A lone tryptophan sits in a loop of our target, a CdiI immunity protein domain-containing protein from Pseudomonadota. It shares the binding site with a helix that mixes greasy and charged side chains, and with the loop that follows that helix.

Target sequence: MNIALPDWYDELLEFECESKGCVLNLNVVINGEERVINFYDLTRFSQDVESELNENGYFNDENAVILLKVTKNNIMGYLYSLVS

Our binder is a 113-residue nanobody, which starts as: QVQLVESGGGLVQPGRSLRLSCAASGYTLGDYTVAWYRQAPGKQRELVASIYIDGRTKYADSVKGRFTISRDNGKNTVYLQMNSLKPEDTAVYYCNVPPMGYWGQGTQVTVSS

Predicted structure:
């Protein structure tokens, strides 16, 4: 079982993503298969949904995953659940 | 709509300089880490330089001492000053805002005699 995050995802970016409540368009590799996931906390998700509804009149994000906090631990916890 | 536009690329002789620009519309670059990447033909995209929210910078070993990343928040723009260019710096250069997953279209830099 092999999970890889992008090389730009370092400690400083991890802290920034937690503070912003999101990491979007995250390319992950799980057992050689590439996937794109949008991680949010609830606050950021709600803000983005409202913004898209106001701008476009609808919201659709099939790749959204909502975490209690957008931390590396919570991201990895979710990714491991996909392969378990 | 959020957009990132790279500019400043071109064909230059070895030893010369170029300055690349990454301009954003639709959001404030100063609130995010911004990175420059490059991709040469047949190679994987590699990180060149990052500038963090607090102003710290990070460079790939291959460009350290030659390239400088900076930002001008008044113009909502991030720059890559590339000095002492070498043929191995030939690539398409992209700016990127990693937390938001935004990429620009890229700007070609070619270093050749």
């Amino acid at each position: 079982m092999n999970i890889a995050l992008p090389d730009w995802y370092d400690e400083l970016l991890e802290f920034e993503c937690e503070s912003k409540g999101c990491v979007l368009n995250l390319n992950v590799v799980i057992n050689g298969e590439e996937r794109v996931i949008n991680f949010y906390d609830l606050t950021r998700f709600s803000q983005d949904v409202e913004s898209e509804l106001n701008e476009n009149g609808y919201f659709n994000d099939e790749n959204a995953v909502i975490l209690l906090k957008v931390t590396k631990n919570n991201i990895m916890g979710y990714l491991y659940s996909l392969v378990s | 709509q959020v957009q990132l536009v790279e500019s400043g690329g071109g064909l230059v002789q070895p030893g010369r300089s170029l300055r690349l620009s990454c301009a954003a519309s639709g959001y404030t670059l100063g609130d995010y880490t911004v990175a420059w990447y490059r991709q040469a033909p047949g190679k994987q995209r590699e990180l060149v330089a990052s500038i963090y929210i607090d102003g710290r910078t990070k460079y790939a070993d291959s460009v350290k001492g030659r390239f400088t990343i900076s930002r001008d928040n008044g113009k909502n723009t991030v720059y890559l000053q590339m000095n002492s260019l070498k043929p191995e710096d030939t690539a398409v250069y992209y700016c990127n805002v990693p937390p938001m997953g935004y990429w620009g279209q890229g700007t070609q830099v070619t270093v050749s005699s």

Every structure and outcome here comes from a computer prediction of the interface, and none is measured. Numbering runs sequentially along each chain, without an antibody scheme. Changes are always to the nanobody, whose binding loops are CDR1, CDR2 and CDR3.

## Design 1: P98R and P99V

Q: In CDR3, Pro98 rests on the target's Trp8 and Leu13. Pro99 touches Leu13, Glu16 and Cys17, and its backbone hydrogen-bonds to that of Leu24. After P98R and P99V, is predicted binding up, down or flat?

A: Up, and both changes carry forward. Arg98 keeps the proline's partners, while Val99 gives up the target's Leu13 and adds Lys20 and Cys22. The nanobody's framework Tyr37 leaves Trp8. This design alone cannot say which change helps.

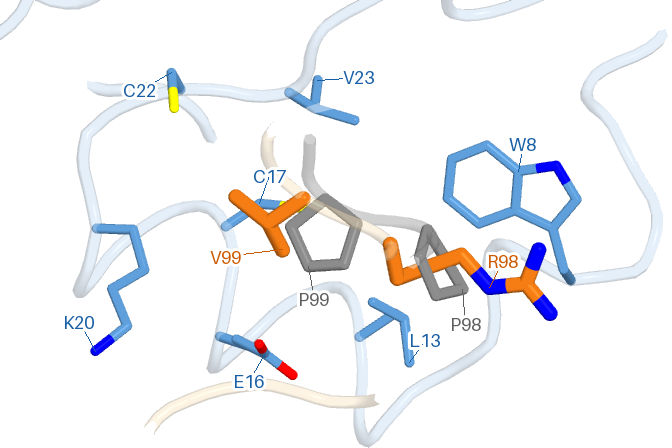
P98R and P99V, with old side chains in gray, new ones in orange, and target residues including Trp8, Leu13, Lys20 and Cys22 in blue. These views use one predicted model apiece and draw its polar contacts as dashes; the discussion ignores those that don't recur across predictions.

## Design 2: Y52V

Q: Tyr52 in CDR2 hydrogen-bonds to the target's Asp10 and lies against Asp10, Leu12 and Leu13. Should we expect Y52V to boost binding?

A: No, expect a steep decline. The nanobody cannot be placed reliably, so there are no new contacts to read. Valine probably lacks the reach to replace tyrosine, and it has no hydroxyl.

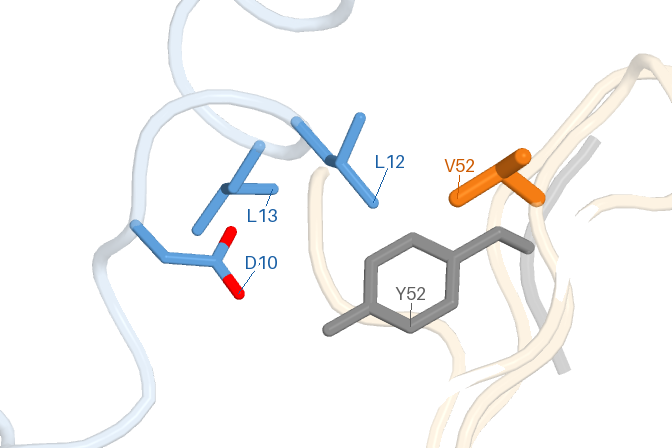
Y52V beside the target's Asp10, Leu12 and Leu13.

## Design 3: R98G

Q: Arg98 in CDR3 leans on the target's Trp8 and Leu13. If we make R98G, do we lose affinity?

A: Yes, predicted affinity falls. Gly98 only grazes the target's Trp8, Val23 and Leu24. The nanobody's Tyr37 returns to Trp8, but Tyr52 loses Leu13. This hydrophobic patch seems to need a side chain to cover it.

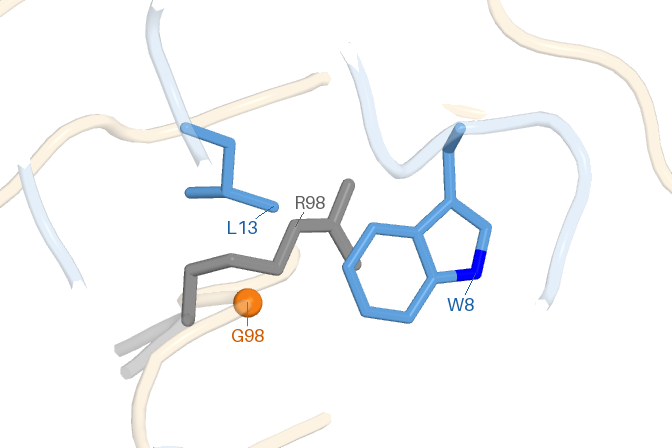
R98G beside the target's Trp8 and Leu13.

## Design 4: V99L

Q: Val99 in CDR3 sits among the target's Glu16, Cys17, Lys20 and Cys22, with a backbone bond to Leu24. Would V99L be worth keeping?

A: No, modelled binding declines. Leu99 keeps the other contacts but loses Cys22. The shorter valine, branched close to the backbone, may simply fit this space better.

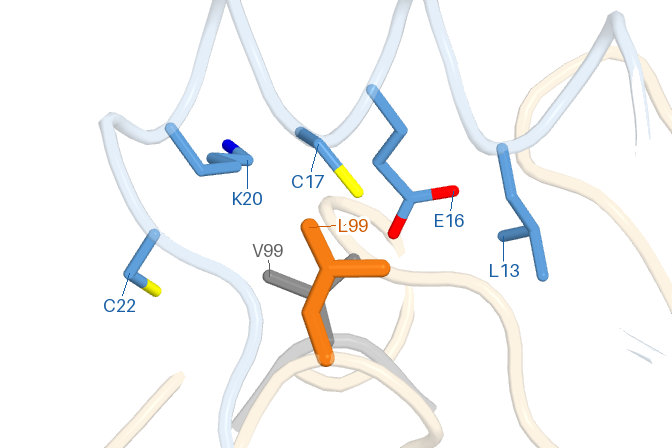
V99L among the target's Glu16, Cys17, Lys20 and Cys22.

## Design 5: D31T and I53F

Q: Asp31 in CDR1 bonds through its backbone to the target's Lys20, and Ile53 in CDR2 touches Glu16. Where does D31T with I53F land relative to the best design so far?

A: Above it in the prediction, so both stay. Thr31 hydrogen-bonds to Lys20, and Phe53 spreads over the target's Leu12, Phe15 and Glu16. The nanobody's Lys58 loses its salt bridge to Asp10, and Val99 loses Cys17. Covering more of the helix's greasy face could outweigh those losses, though either change may be responsible.

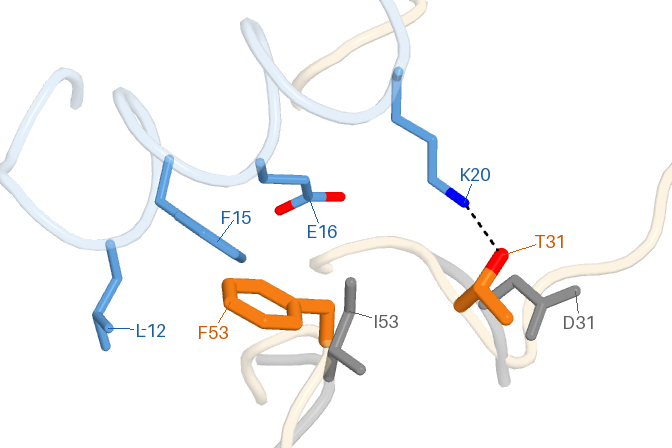
D31T and I53F with the target's Leu12, Phe15, Glu16 and Lys20.

## Design 6: R56Y

Q: Arg56 in CDR2 lies against the target's Leu12. If we introduce R56Y, should the binder improve?

A: No, expect no meaningful change. Tyr56 only brushes Leu12, which suggests that close packing here adds little. We keep arginine.

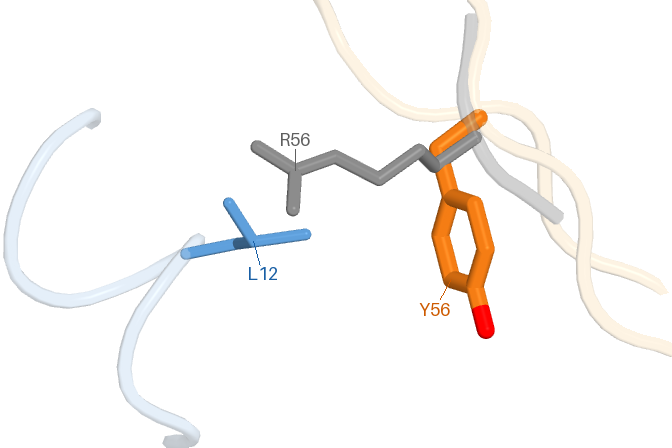
R56Y beside the target's Leu12.

## Design 7: R98P

Q: Arg98 still covers the target's Trp8 and Leu13, and R98P restores the original CDR3 proline. Does predicted binding rise, fall or hold?

A: It rises, and proline carries forward. Pro98 touches the same residues, and the nanobody's Gly101 gains a backbone-to-backbone hydrogen bond with the target's Leu24. Proline may cover the patch while also stiffening the loop. In hindsight, P99V looks like the useful half of design 1.

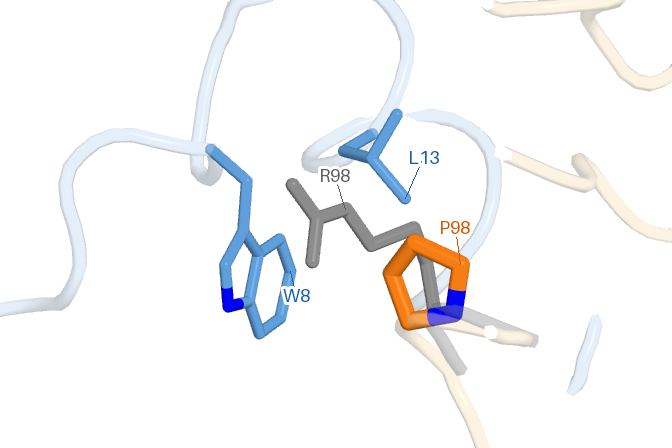
R98P against the target's Trp8 and Leu13.

## Design 8: Y52W and R56S

Q: In CDR2, Tyr52 bonds to the target's Asp10 and touches Leu12 and Leu13, while Arg56 also meets Leu12. Is Y52W with R56S likely to boost binding?

A: No, expect a large decline. Trp52 touches Asp10 and Leu12 but loses the hydrogen bond and Leu13. Ser56 makes no lasting contact, and the nanobody's Thr33 also leaves Leu13. Since position 56 tolerates tyrosine, the bulky tryptophan is the likelier cause, though it is not tested alone.

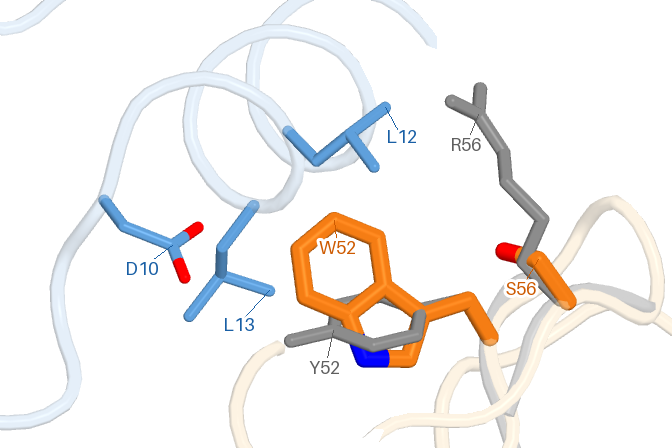
Y52W and R56S near the target's Asp10, Leu12 and Leu13.

## Design 9: T31V and F53Y

Q: Thr31 in CDR1 hydrogen-bonds to the target's Lys20, and Phe53 in CDR2 covers Leu12, Phe15 and Glu16. Do T31V and F53Y cost us affinity?

A: Yes, computed affinity falls sharply. Val31 touches Lys20 but can bond to it only through the backbone, and Tyr53 loses Leu12. We remove a hydroxyl near a charge and add one near a greasy surface, and either could hurt.

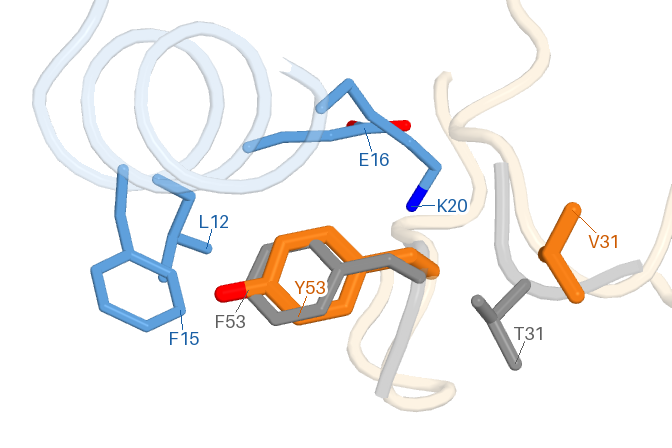
T31V and F53Y with the target's Leu12, Phe15, Glu16 and Lys20.

## Design 10: Y27N and F53K

Q: Tyr27 in CDR1 has no consistent target contact, whereas Phe53 lies across the target's Leu12, Phe15 and Glu16. Are Y27N and F53K worth adopting?

A: No, predicted binding drops a long way. Asn27 also stays clear of the target, and Lys53 merely skims its Ser19. Lost ring packing is the simplest explanation, although Y27N could affect the shape of CDR1.

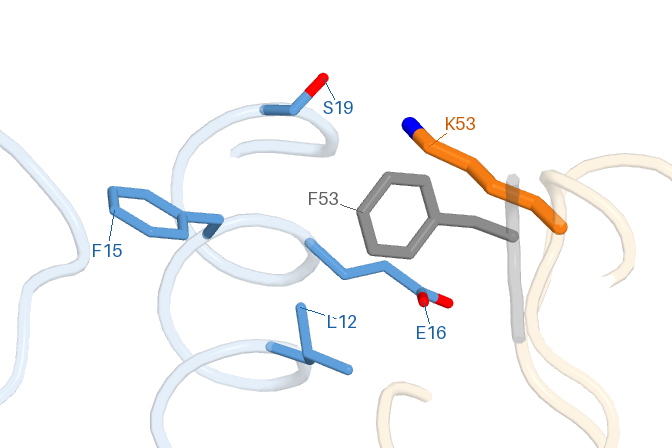
F53K near the target's Leu12, Phe15, Glu16 and Ser19.

## Design 11: Y52F and F53G

Q: Together, the CDR2 rings of Tyr52 and Phe53 span the target's Asp10, Leu12, Leu13, Phe15 and Glu16. Where does Y52F with F53G land against the best design so far?

A: It is predicted to land far below. Phe52 retains only Leu12, and Gly53 has no stable contact. The nanobody's Leu47 picks up Leu12, but its Thr33 loses Leu13, Arg56 loses Leu12, and Gly101 loses the bond to Leu24. The missing hydroxyl and the missing ring may both contribute.

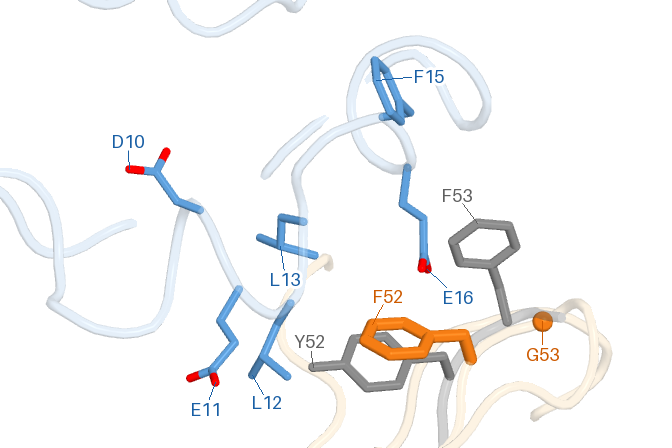
Y52F and F53G with the target's Asp10, Leu12, Leu13, Phe15 and Glu16.

## Design 12: Y52M and V99F

Q: Tyr52 in CDR2 holds the target's Asp10, Leu12 and Leu13. Val99 in CDR3 meets Glu16, Lys20 and Cys22 and bonds to Leu24. Should Y52M with V99F improve the binder?

A: No, expect a severe decline, with no trustworthy structure to inspect. Methionine lacks tyrosine's ring and hydroxyl, and phenylalanine may crowd a spot where even leucine fares worse than valine.

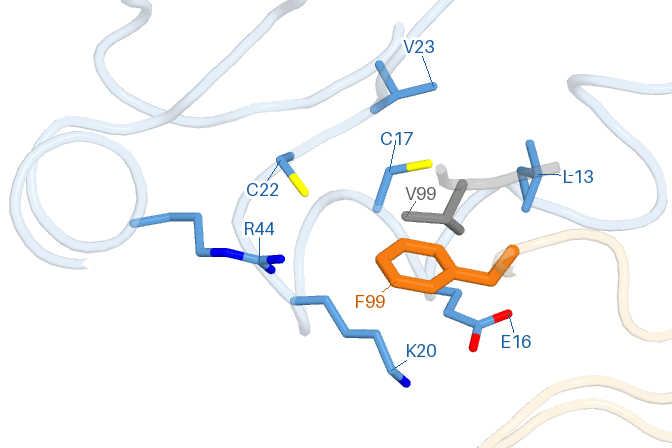
V99F among target residues including Glu16, Cys17, Lys20 and Cys22.

## Design 13: L29I and G101Q

Q: Leu29 in CDR1 makes no regular target contact, and Gly101 in CDR3 bonds to the backbone of the target's Leu24. After L29I and G101Q, is modelled binding up, down or flat?

A: Up, and we keep both. Ile29 stays off the target, while Gln101 trades the Leu24 bond for packing against Trp8 and Asn25. The nanobody's Val99 regains Cys17 and loses Lys20. Glutamine's added reach is a plausible reason, but an indirect effect of Ile29 remains possible.

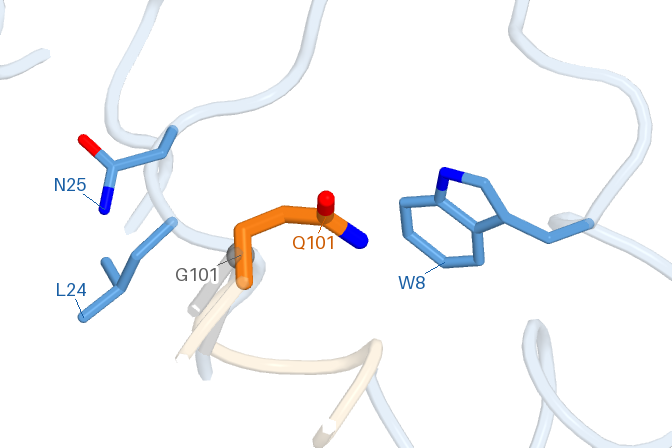
G101Q beside the target's Trp8, Leu24 and Asn25.

## Design 14: T33G and F53Y

Q: Thr33 in CDR1 touches the target's Leu13 and hydrogen-bonds to Glu16 through side chain and backbone. Phe53 in CDR2 covers Leu12, Phe15 and Glu16. Should we expect a boost from T33G with F53Y?

A: No, expect much weaker binding, and the modelled complex is too uncertain to read. Glycine removes a hydroxyl suited to Glu16's carboxylate. However, F53Y also appears in design 9's decline, so we cannot blame glycine alone.

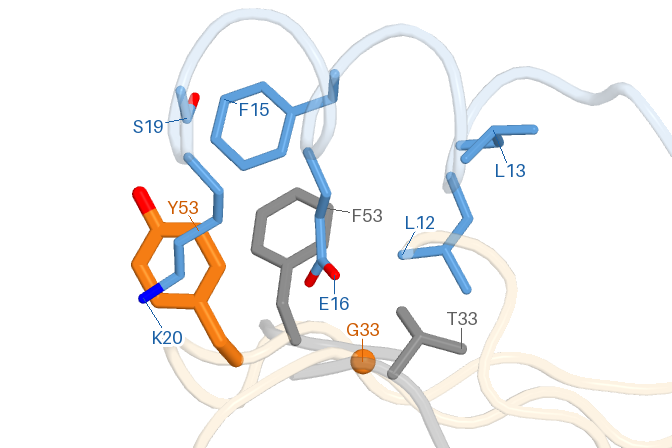
T33G and F53Y near the target's Leu12, Leu13, Phe15 and Glu16.

## Design 15: Q101V

Q: Gln101 in CDR3 rests against the target's Trp8 and Asn25. If we make Q101V, do we lose affinity?

A: Yes, the predicted loss is large. Val101 touches the same residues, but the nanobody's Thr31 loses a hydrogen bond to Lys20 and Val99 loses Cys17. The local contacts do not explain the drop. Perhaps branching near the backbone strains a loop that accepts glycine and glutamine.

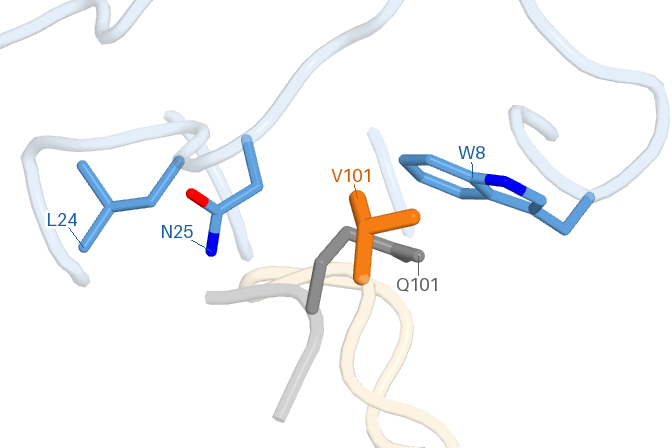
Q101V beside the target's Trp8, Leu24 and Asn25.

## Design 16: Y32W

Q: Tyr32 in CDR1 lies against the target's Lys20. Would Y32W be worth keeping?

A: No, computed binding declines. Trp32 keeps Lys20 and also reaches the target's Cys22, but neighbouring Thr31 loses a hydrogen bond to Lys20. The larger ring may disturb more than it adds.

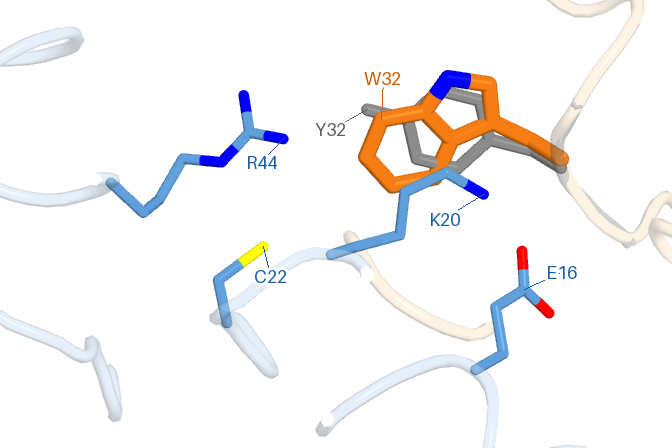
Y32W with the target's Glu16, Lys20, Cys22 and Arg44.

## Design 17: Y52V in a new setting

Q: Tyr52 still bonds to the target's Asp10 and touches Leu12 and Leu13, now with Phe53 beside it in CDR2. Where does Y52V land relative to the best design so far?

A: Far below it, by prediction. Val52 reaches only Leu12, and the nanobody's Phe53 and Arg56 both lose that residue. Tyrosine appears to position its neighbours as well as making its own contacts.

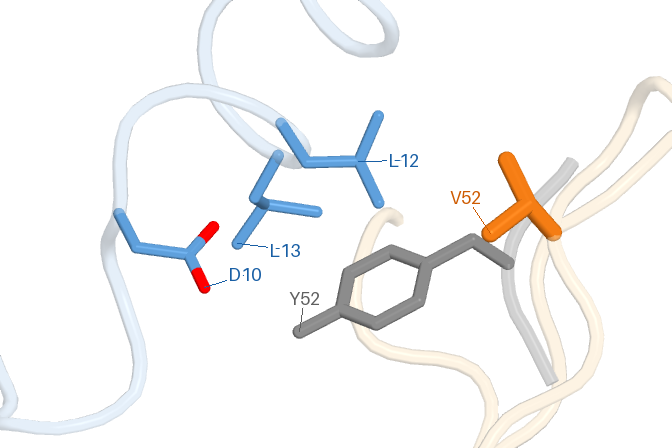
Y52V against the target's Asp10, Leu12 and Leu13.

## What this target wants

The best design overall is design 13, which carries L29I, D31T, I53F, P99V and G101Q. It is predicted to bind far better than the start, with a confidently modelled interface.

Final sequence: QVQLVESGGGLVQPGRSLRLSCAASGYTIGTYTVAWYRQAPGKQRELVASIYFDGRTKYADSVKGRFTISRDNGKNTVYLQMNSLKPEDTAVYYCNVPVMQYWGQGTQVTVSS

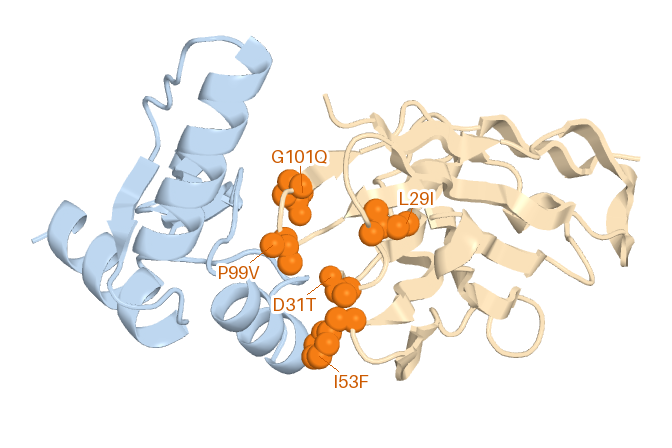
The whole final complex, with the target in pale blue, the nanobody in pale orange, and side chains that differ from the start as orange spheres.

In CDR2, the predictions favor a pair of aromatic rings. The evidence is strongest for Tyr52, which bonds to the target's Asp10 while covering Leu12 and Leu13. Phe53 extends that cover to Phe15 and Glu16, though it is only ever changed alongside another position. In CDR1, they favor small hydroxyl-bearing residues facing the target's charges, Thr31 at Lys20 and Thr33 at Glu16, with tyrosine between them. Those threonines are likewise tested only in paired changes.

In CDR3, they favor a rigid Pro98 on the target's Trp8 and Leu13, a compact Val99 by Cys17 and Cys22, and a longer, polar Gln101 at Trp8 and Asn25. Backbone hydrogen bonds from the nanobody's Val99 and Met100 tie this loop to the target's Leu24 and Asn25.

The predictions argue against replacing Tyr52 or Phe53, stripping position 33 or 98 to glycine, enlarging position 32 or 99, and putting valine at 101. Position 56, where tyrosine does about as well as arginine, looks the most forgiving.